The target is an Hth domain-containing protein from Natrialbaceae, possibly a single domain of it: MSDRTRDDETKQFNQEYTDDDFLKAIRECPVASTGEIADAVGCYRKTVLARLGKLEEQGEVGHKKVSGKAKVWYIDDG

The starting binder is an antibody Fv: VH: EVQLVQSGAEVKKPGASVKVSCKASGYNITRYTTHWVRQAPGQGLEWIGGIVIFLDDTVYRRKFQGRVTMTADTSTSTVYMELSSLRSEDTAVYYCARISYDYDQTVWGQGTLVTVSS VL: DVQVTQSPSSLSASVGDRVTITCRSSQSVLDDYGVNVLSWYLHKPGKAPQLLIYEGSNRASGVPDRFSGSGSGTDFTLTISSLQPEDFATYYCMQDEYTPYTFGQGTKVEIK

The two are predicted to dock like this:
Amino acid sequence: MSDRTRDDETKQFNQEYTDDDFLKAIRECPVASTGEIADAVGCYRKTVLARLGKLEEQGEVGHKKVSGKAKVWYIDDG
Amino acid sequence: EVQLVQSGAEVKKPGASVKVSCKASGYNITRYTTHWVRQAPGQGLEWIGGIVIFLDDTVYRRKFQGRVTMTADTSTSTVYMELSSLRSEDTAVYYCARISYDYDQTVWGQGTLVTVSS
Amino acid sequence: DVQVTQSPSSLSASVGDRVTITCRSSQSVLDDYGVNVLSWYLHKPGKAPQLLIYEGSNRASGVPDRFSGSGSGTDFTLTISSLQPEDFATYYCMQDEYTPYTFGQGTKVEIK
């Protein structure tokens, strides 16, 4: 599924991901790695990084590095 | 080991429906997107749609909208595709596929031949 | 819909030959994150499609290094550096940047 269009709030034929979709994935995936979240939600790893990075800037999530480049995400209640 | 095993071949008359099953083993189907692709005789591969079980969401190619339904039964680890109002041009081999966005883990089922003839 | 056009539609080659197949997309499949959302598959009659290349140039696990992908945006190439007897098959490129996901028409590679 490709990302939604950037110029419109209205869903069309593309799957749209909400912030809550990613928060749900963090809560329910066993490890909540970037790859697990990507597979659960059905979007690319780089999309996950961009969306979770924005949520992290807003104080809603955080991450830990597990080994070098691997990230594990968690809900941050600020 | 990860496997997708599909139901057996079907022969249908025009106007009927077919429901193809895709039983998964070796992984949790709620953690991956499952897609359906078909190949009609002498034709290339054609994407039908996909199901994102985790989000309870489906996306169908427009030409199949209204005729196709994709569902899952997590208790049996099985994904289904039902195609209604069958026509002779729906004769094809139908494949399910687990798509991984952690890239090299994509797995396909063996295919199910659906033949639509009067 | 994004159209994906392969060339050639078929070819005949000998074991050991270098084979090149091209794929052109009607719209760029380079996503907003710098990923070329284009894959190559090998398909033999009676068998499931097999992923060869993802993201334009990355080999899938277990795929021999004689297979390579290149290109970006709209123009992509699959190269088989030294054709083997098991490589005769139909090859498809597929874009999944835009729904509906679309395959090229296929390229049938026949061994002389």

The site includes a helical surface around D21, K24 and E28, a stretch from D39 to A50 with the aromatic Y44 in its middle, and a loop carrying F13. Binder residues are marked HC (heavy chain) or LC (light chain), and unmarked residues belong to the target. Numbering runs sequentially along each chain. All structures and binding effects described here are computed predictions, not laboratory measurements.

Does pairing R to F at HC position 31 with E to R at LC position 97 weaken or strengthen the grip? HC R31 lies against C29 and P30 and hydrogen bonds to the backbones of E28 and A40. LC E97 has no steady partner.

Result: The predicted grip strengthens, and this mutant becomes the working design. HC F31 keeps the A40 backbone bond and covers E28, C29, P30 and A40, while HC T33 reaches F13. LC R97 only grazes K11 and Y44. The ring plausibly suits this largely nonpolar patch, but this mutant cannot separate the two edits.

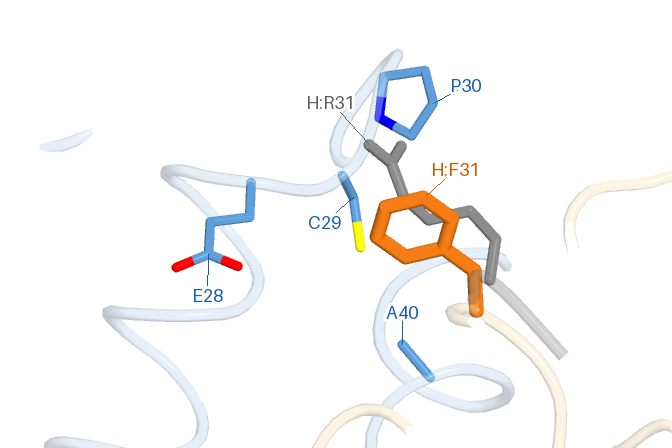
R to F at HC position 31, with the old side chain gray, the new one orange, and target residues E28, C29, P30 and A40 blue. These views use one predicted model apiece and draw its polar contacts as dashes; some don't hold up in repeat predictions, and the text doesn't count them.

Is the binder worse than the working design after Y to R at LC position 98? The tyrosine just brushes E9 and K11.

Result: No, it is predicted to bind about the same, and the tyrosine stays. The arginine rests against Q12, apparently trading one peripheral contact for another.

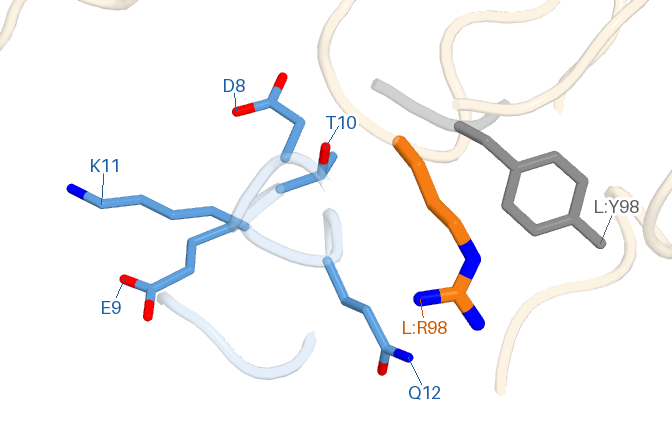
Y to R at LC position 98, beside target residues D8 through Q12.

Gain, loss or no change from F to W at HC position 54? The phenylalanine sits against K24, A25, E28 and A40, and its backbone hydrogen bonds to K24.

Result: A large predicted loss, so the edit is dropped. The mutant cannot be placed reliably on the target, leaving its contacts unknown. Tryptophan may simply be too bulky here.

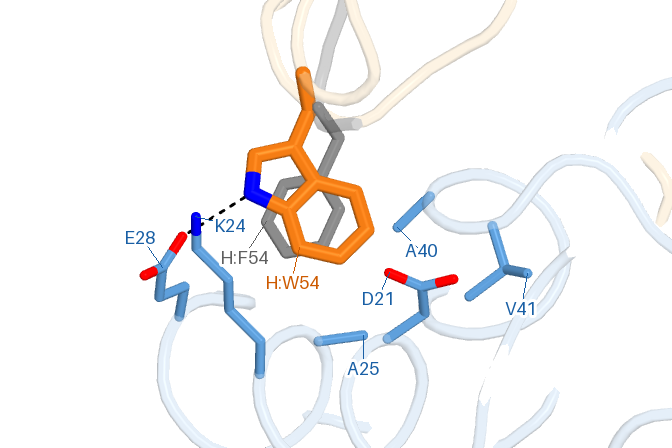
F to W at HC position 54, with target residues K24, A25, E28 and A40.

Suppose the same phenylalanine were edited differently, F to L at HC position 54. Would the binder be poorer?

Result: No, it is predicted to be better, and leucine joins the working design. It touches the same residues, without the K24 hydrogen bond. The binder shifts, giving HC T33 a backbone-to-backbone bond with D39 and bringing HC L55 against Y17. A smaller hydrophobic side chain may let the neighboring loops settle more comfortably.

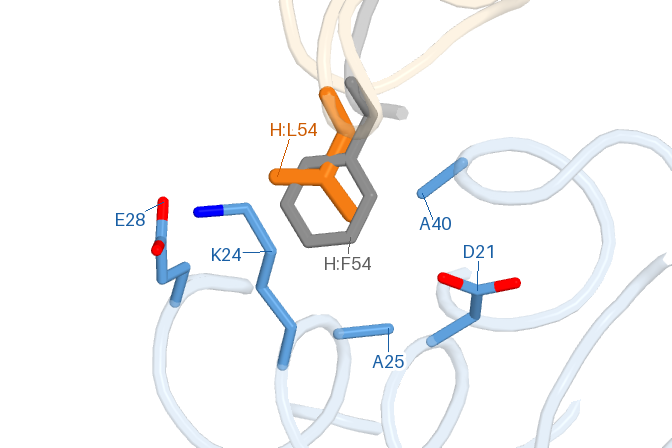
F to L at HC position 54, with target residues K24, A25, E28 and A40.

Does V to D at HC position 59 loosen or tighten the hold? The valine rests on the ring of F13.

Result: It loosens the modelled hold, so valine stays. The aspartate leaves F13 and only skims R6. In the shifted complex, contacts form with Y44 and Q12, but HC L55 loses Y17 and LC Y33 stops packing against K46. A charged group is probably a poor partner for the nonpolar F13.

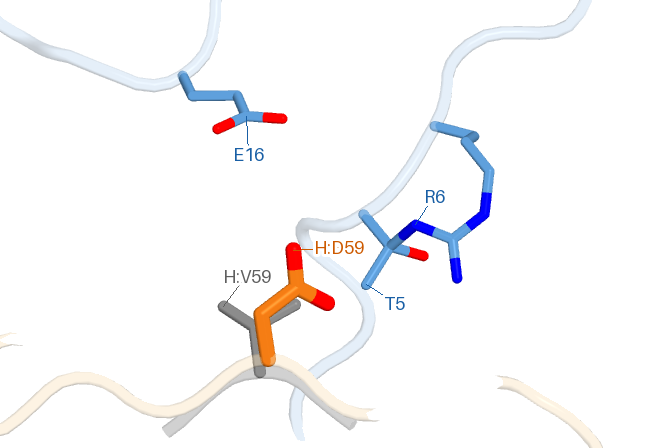
V to D at HC position 59, with the old binder overlaid on the new pose near target residues T5, R6 and E16.

Is binding worse after Y to N at HC position 32? This tyrosine, in the first HC binding loop, leans on D39.

Result: No, predicted binding improves, and the edit is kept. The asparagine makes only glancing contact with D39 and A40, but the binder moves so that HC R98 forms a salt bridge with D39 and LC D96 presses against Y44. Removing the ring may make room for these interactions.

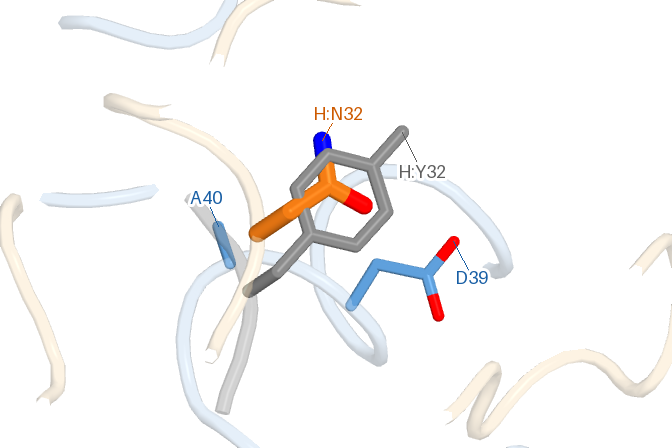
Y to N at HC position 32, beside target residues D39 and A40.

Gain, loss or no change from D to R at HC position 57? The aspartate has no lasting contact with the target.

Result: Essentially no predicted change, and the edit is left out. The arginine touches N14 and forms a salt bridge with D21, while a shift costs LC D96 its packing against Y44. These effects may cancel.

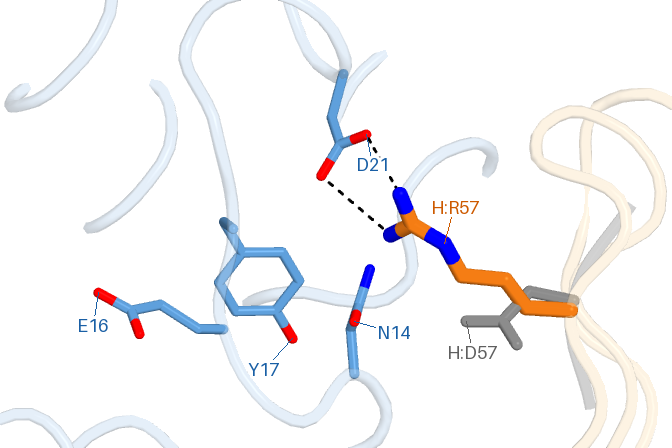
D to R at HC position 57, near target residues N14, E16, Y17 and D21.

Suppose that unengaged aspartate became hydrophobic, D to I at HC position 57. Would binding suffer?

Result: No, it is expected to be about as good as before, and the working design stands. Isoleucine reaches F13, yet once again a new contact from this position brings no clear benefit, suggesting that it is peripheral.

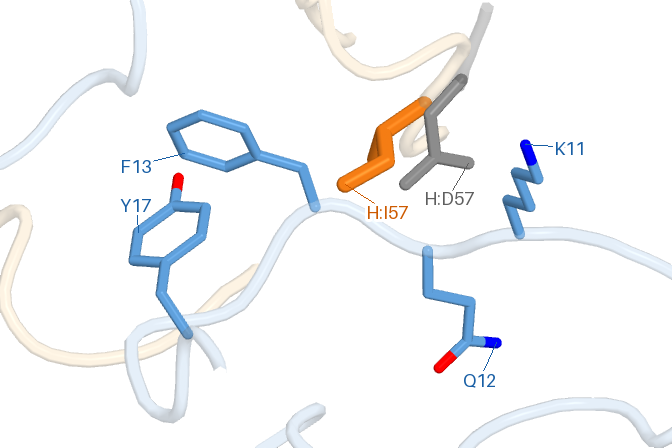
D to I at HC position 57, with the old binder overlaid on the new pose near target residues K11, Q12, F13 and Y17.

Does N to D at HC position 32 weaken or strengthen the grip? The asparagine lightly brushes D39 and A40.

Result: It greatly weakens the predicted grip, so asparagine stays. The aspartate puts a negative charge beside D39. The binder shifts, losing the HC T33 backbone bond to D39 and the packing of LC D96 against Y44. Since the two side chains are nearly the same shape, charge repulsion is the likely cause.

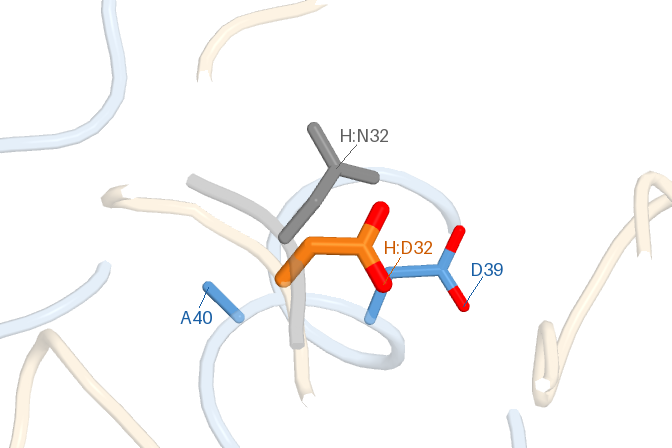
N to D at HC position 32, beside target residues D39 and A40.

Is the binder worse after T to I at HC position 33? The threonine's backbone hydrogen bonds to the backbone of D39.

Result: Yes, it is predicted to bind worse, and threonine remains. Isoleucine touches F13 and G42, but the D39 bond is gone. As the binder moves, HC W47 meets F13 and HC V52 leaves V41. The larger side chain seems to displace the backbone from a useful position.

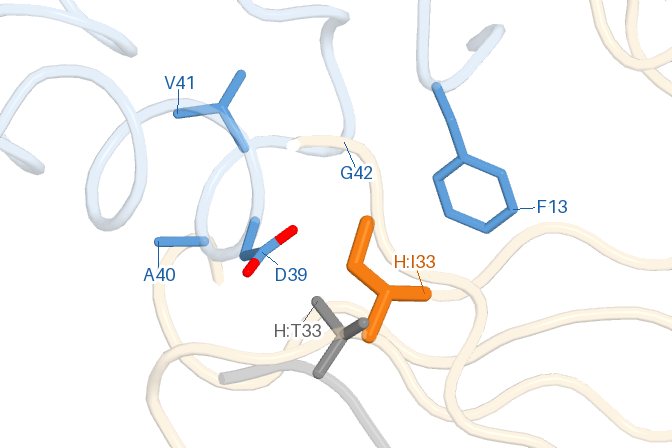
T to I at HC position 33, with target residues F13 and D39 through G42.

Gain, loss or no change from L to Y at HC position 55? The leucine nestles among Y17, D21 and V41.

Result: A large computed loss, so leucine stays. Tyrosine contacts R4, D21, K24 and V41 and hydrogen bonds to the D21 backbone. However, the binder shifts, breaking the HC T33 bond to D39 and parting HC V52 from V41. Fitting the ring in probably costs more than its contacts return.

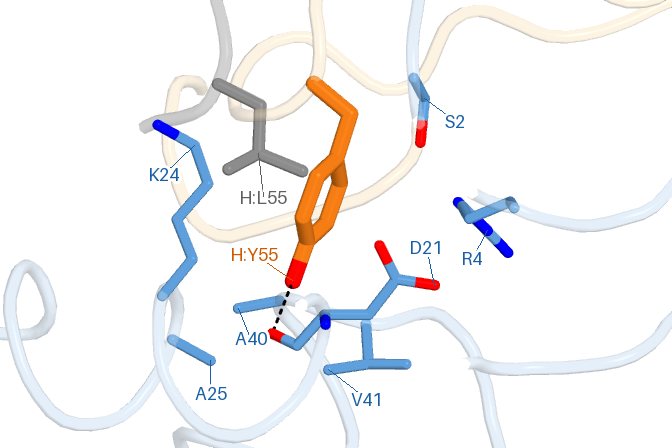
L to Y at HC position 55, with target residues including R4, D21, K24 and V41.

Suppose T to D at LC position 99 were present, replacing a threonine that lies against F13. Would the binder be poorer?

Result: Yes, far poorer in the prediction, and the edit is discarded. The aspartate gives up F13 for contact with R6 and a backbone bond with K11. HC L54 gains A40, but HC D102 loses both G35 and its backbone bond to D39. As at HC position 59, a charge appears ill suited to the surface facing F13.

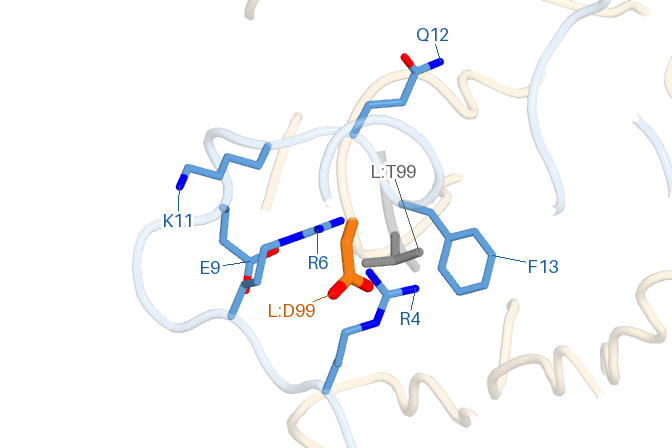
T to D at LC position 99, near target residues R6, K11, Q12 and F13.

Does Y to E at LC position 33 loosen or tighten the hold? The tyrosine lies along a target helix at T47 and A50.

Result: It loosens the modelled hold sharply, so tyrosine stays. Glutamate scarcely reaches R45, K46 and L49. The shifted binder picks up some packing elsewhere, but HC R98 and HC D102 lose their bonds to D39, and LC D1 approaches the similarly charged E9. Nearby positive charges apparently cannot compensate for losing the ring.

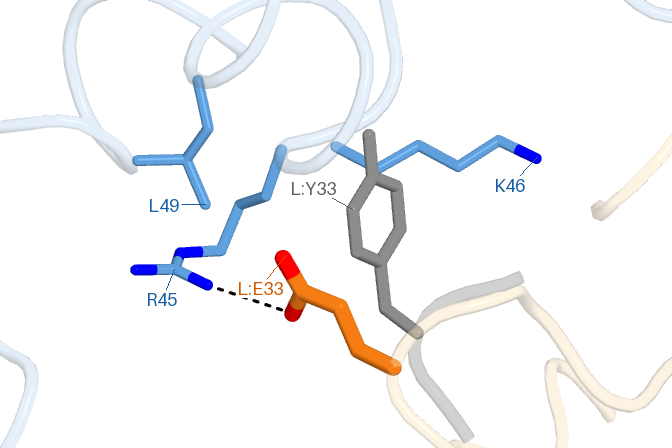
Y to E at LC position 33, with the old binder overlaid on the new pose near target residues R45, K46 and L49.

Is binding worse after F to R at HC position 31, which restores the starting residue? The phenylalanine covers E28, C29, P30 and A40 and shares a backbone bond with A40.

Result: Yes, predicted binding is worse, and phenylalanine is retained. Arginine keeps most of those contacts and adds a salt bridge with E28. HC L54 gains A40, but HC T33 loses its D39 bond. With LC R97 unchanged, this mutant supports a benefit from HC F31 itself, probably through nonpolar packing.

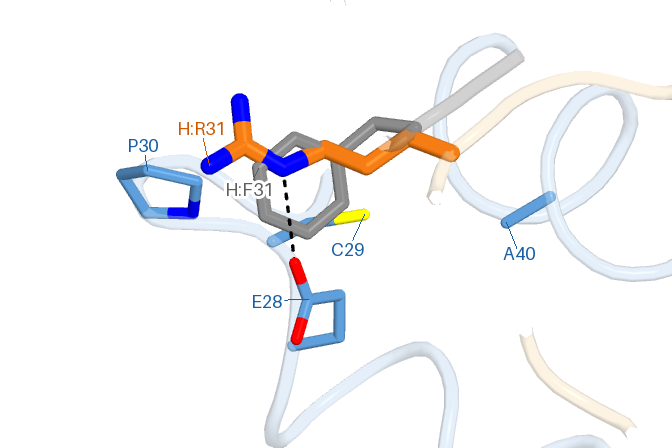
F to R at HC position 31, with target residues E28, C29, P30 and A40.

Gain, loss or no change from V to A at LC position 37? The valine sits against Y44.

Result: A predicted gain, and alanine enters the working design. It still touches Y44, so the contacts do not explain the improvement. The smaller side chain might relieve crowding around the ring.

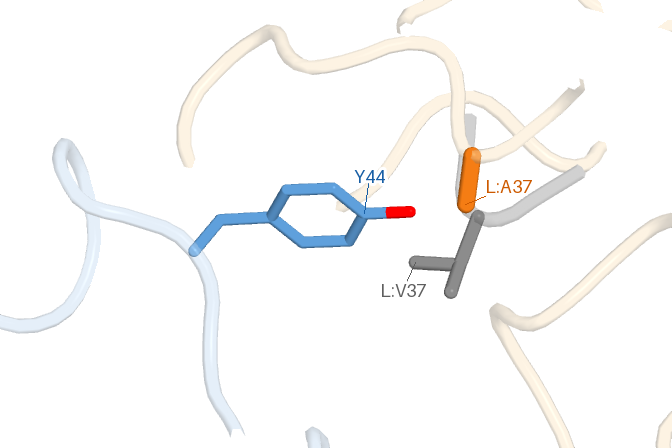
V to A at LC position 37, beside target residue Y44.

That mutant is the best of the series, predicted to bind far better than the start and modelled with a confident interface. It carries HC F31, HC N32, HC L54, LC A37 and LC R97.

Its sequence is: VH: EVQLVQSGAEVKKPGASVKVSCKASGYNITFNTTHWVRQAPGQGLEWIGGIVILLDDTVYRRKFQGRVTMTADTSTSTVYMELSSLRSEDTAVYYCARISYDYDQTVWGQGTLVTVSS VL: DVQVTQSPSSLSASVGDRVTITCRSSQSVLDDYGVNALSWYLHKPGKAPQLLIYEGSNRASGVPDRFSGSGSGTDFTLTISSLQPEDFATYYCMQDRYTPYTFGQGTKVEIK

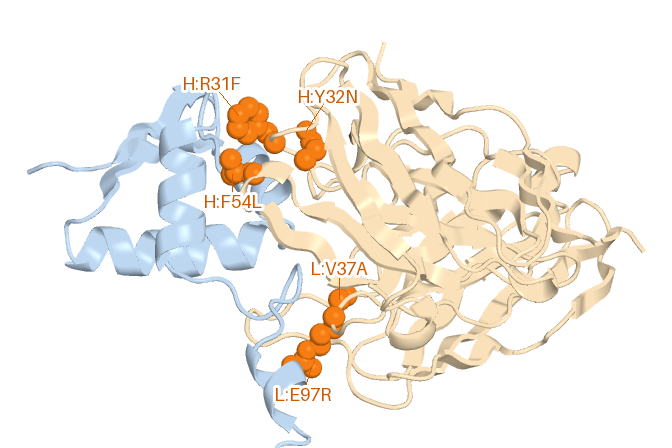
The final complex, with the target pale blue, the binder pale orange, and side chains that differ from the start as orange spheres.

For this target, the predictions favor polar bonds at D39 with nonpolar packing around them. HC S100 and the backbones of HC T33 and HC Y101 hydrogen bond to D39, while the acidic HC D102 pairs with R45. Y44 is surrounded by HC Y101, LC V35, LC E55, the hydrogen-bonding LC D96 and, preferably, a small alanine at LC position 37. F13 meets a mostly hydrophobic surface that includes HC W47, HC V52, HC V59 and LC Y101.

The favored side chains are aromatic at HC position 31 and LC position 33, leucine-sized at HC positions 54 and 55, and compact, polar and neutral at HC positions 32 and 33. HC position 57 and LC position 98 tolerate the edits tried. The predictions argue against tryptophan at HC position 54, tyrosine at HC position 55, a negative charge facing D39 from HC position 32, and acidic replacements for the residues that cover F13, T47 and A50.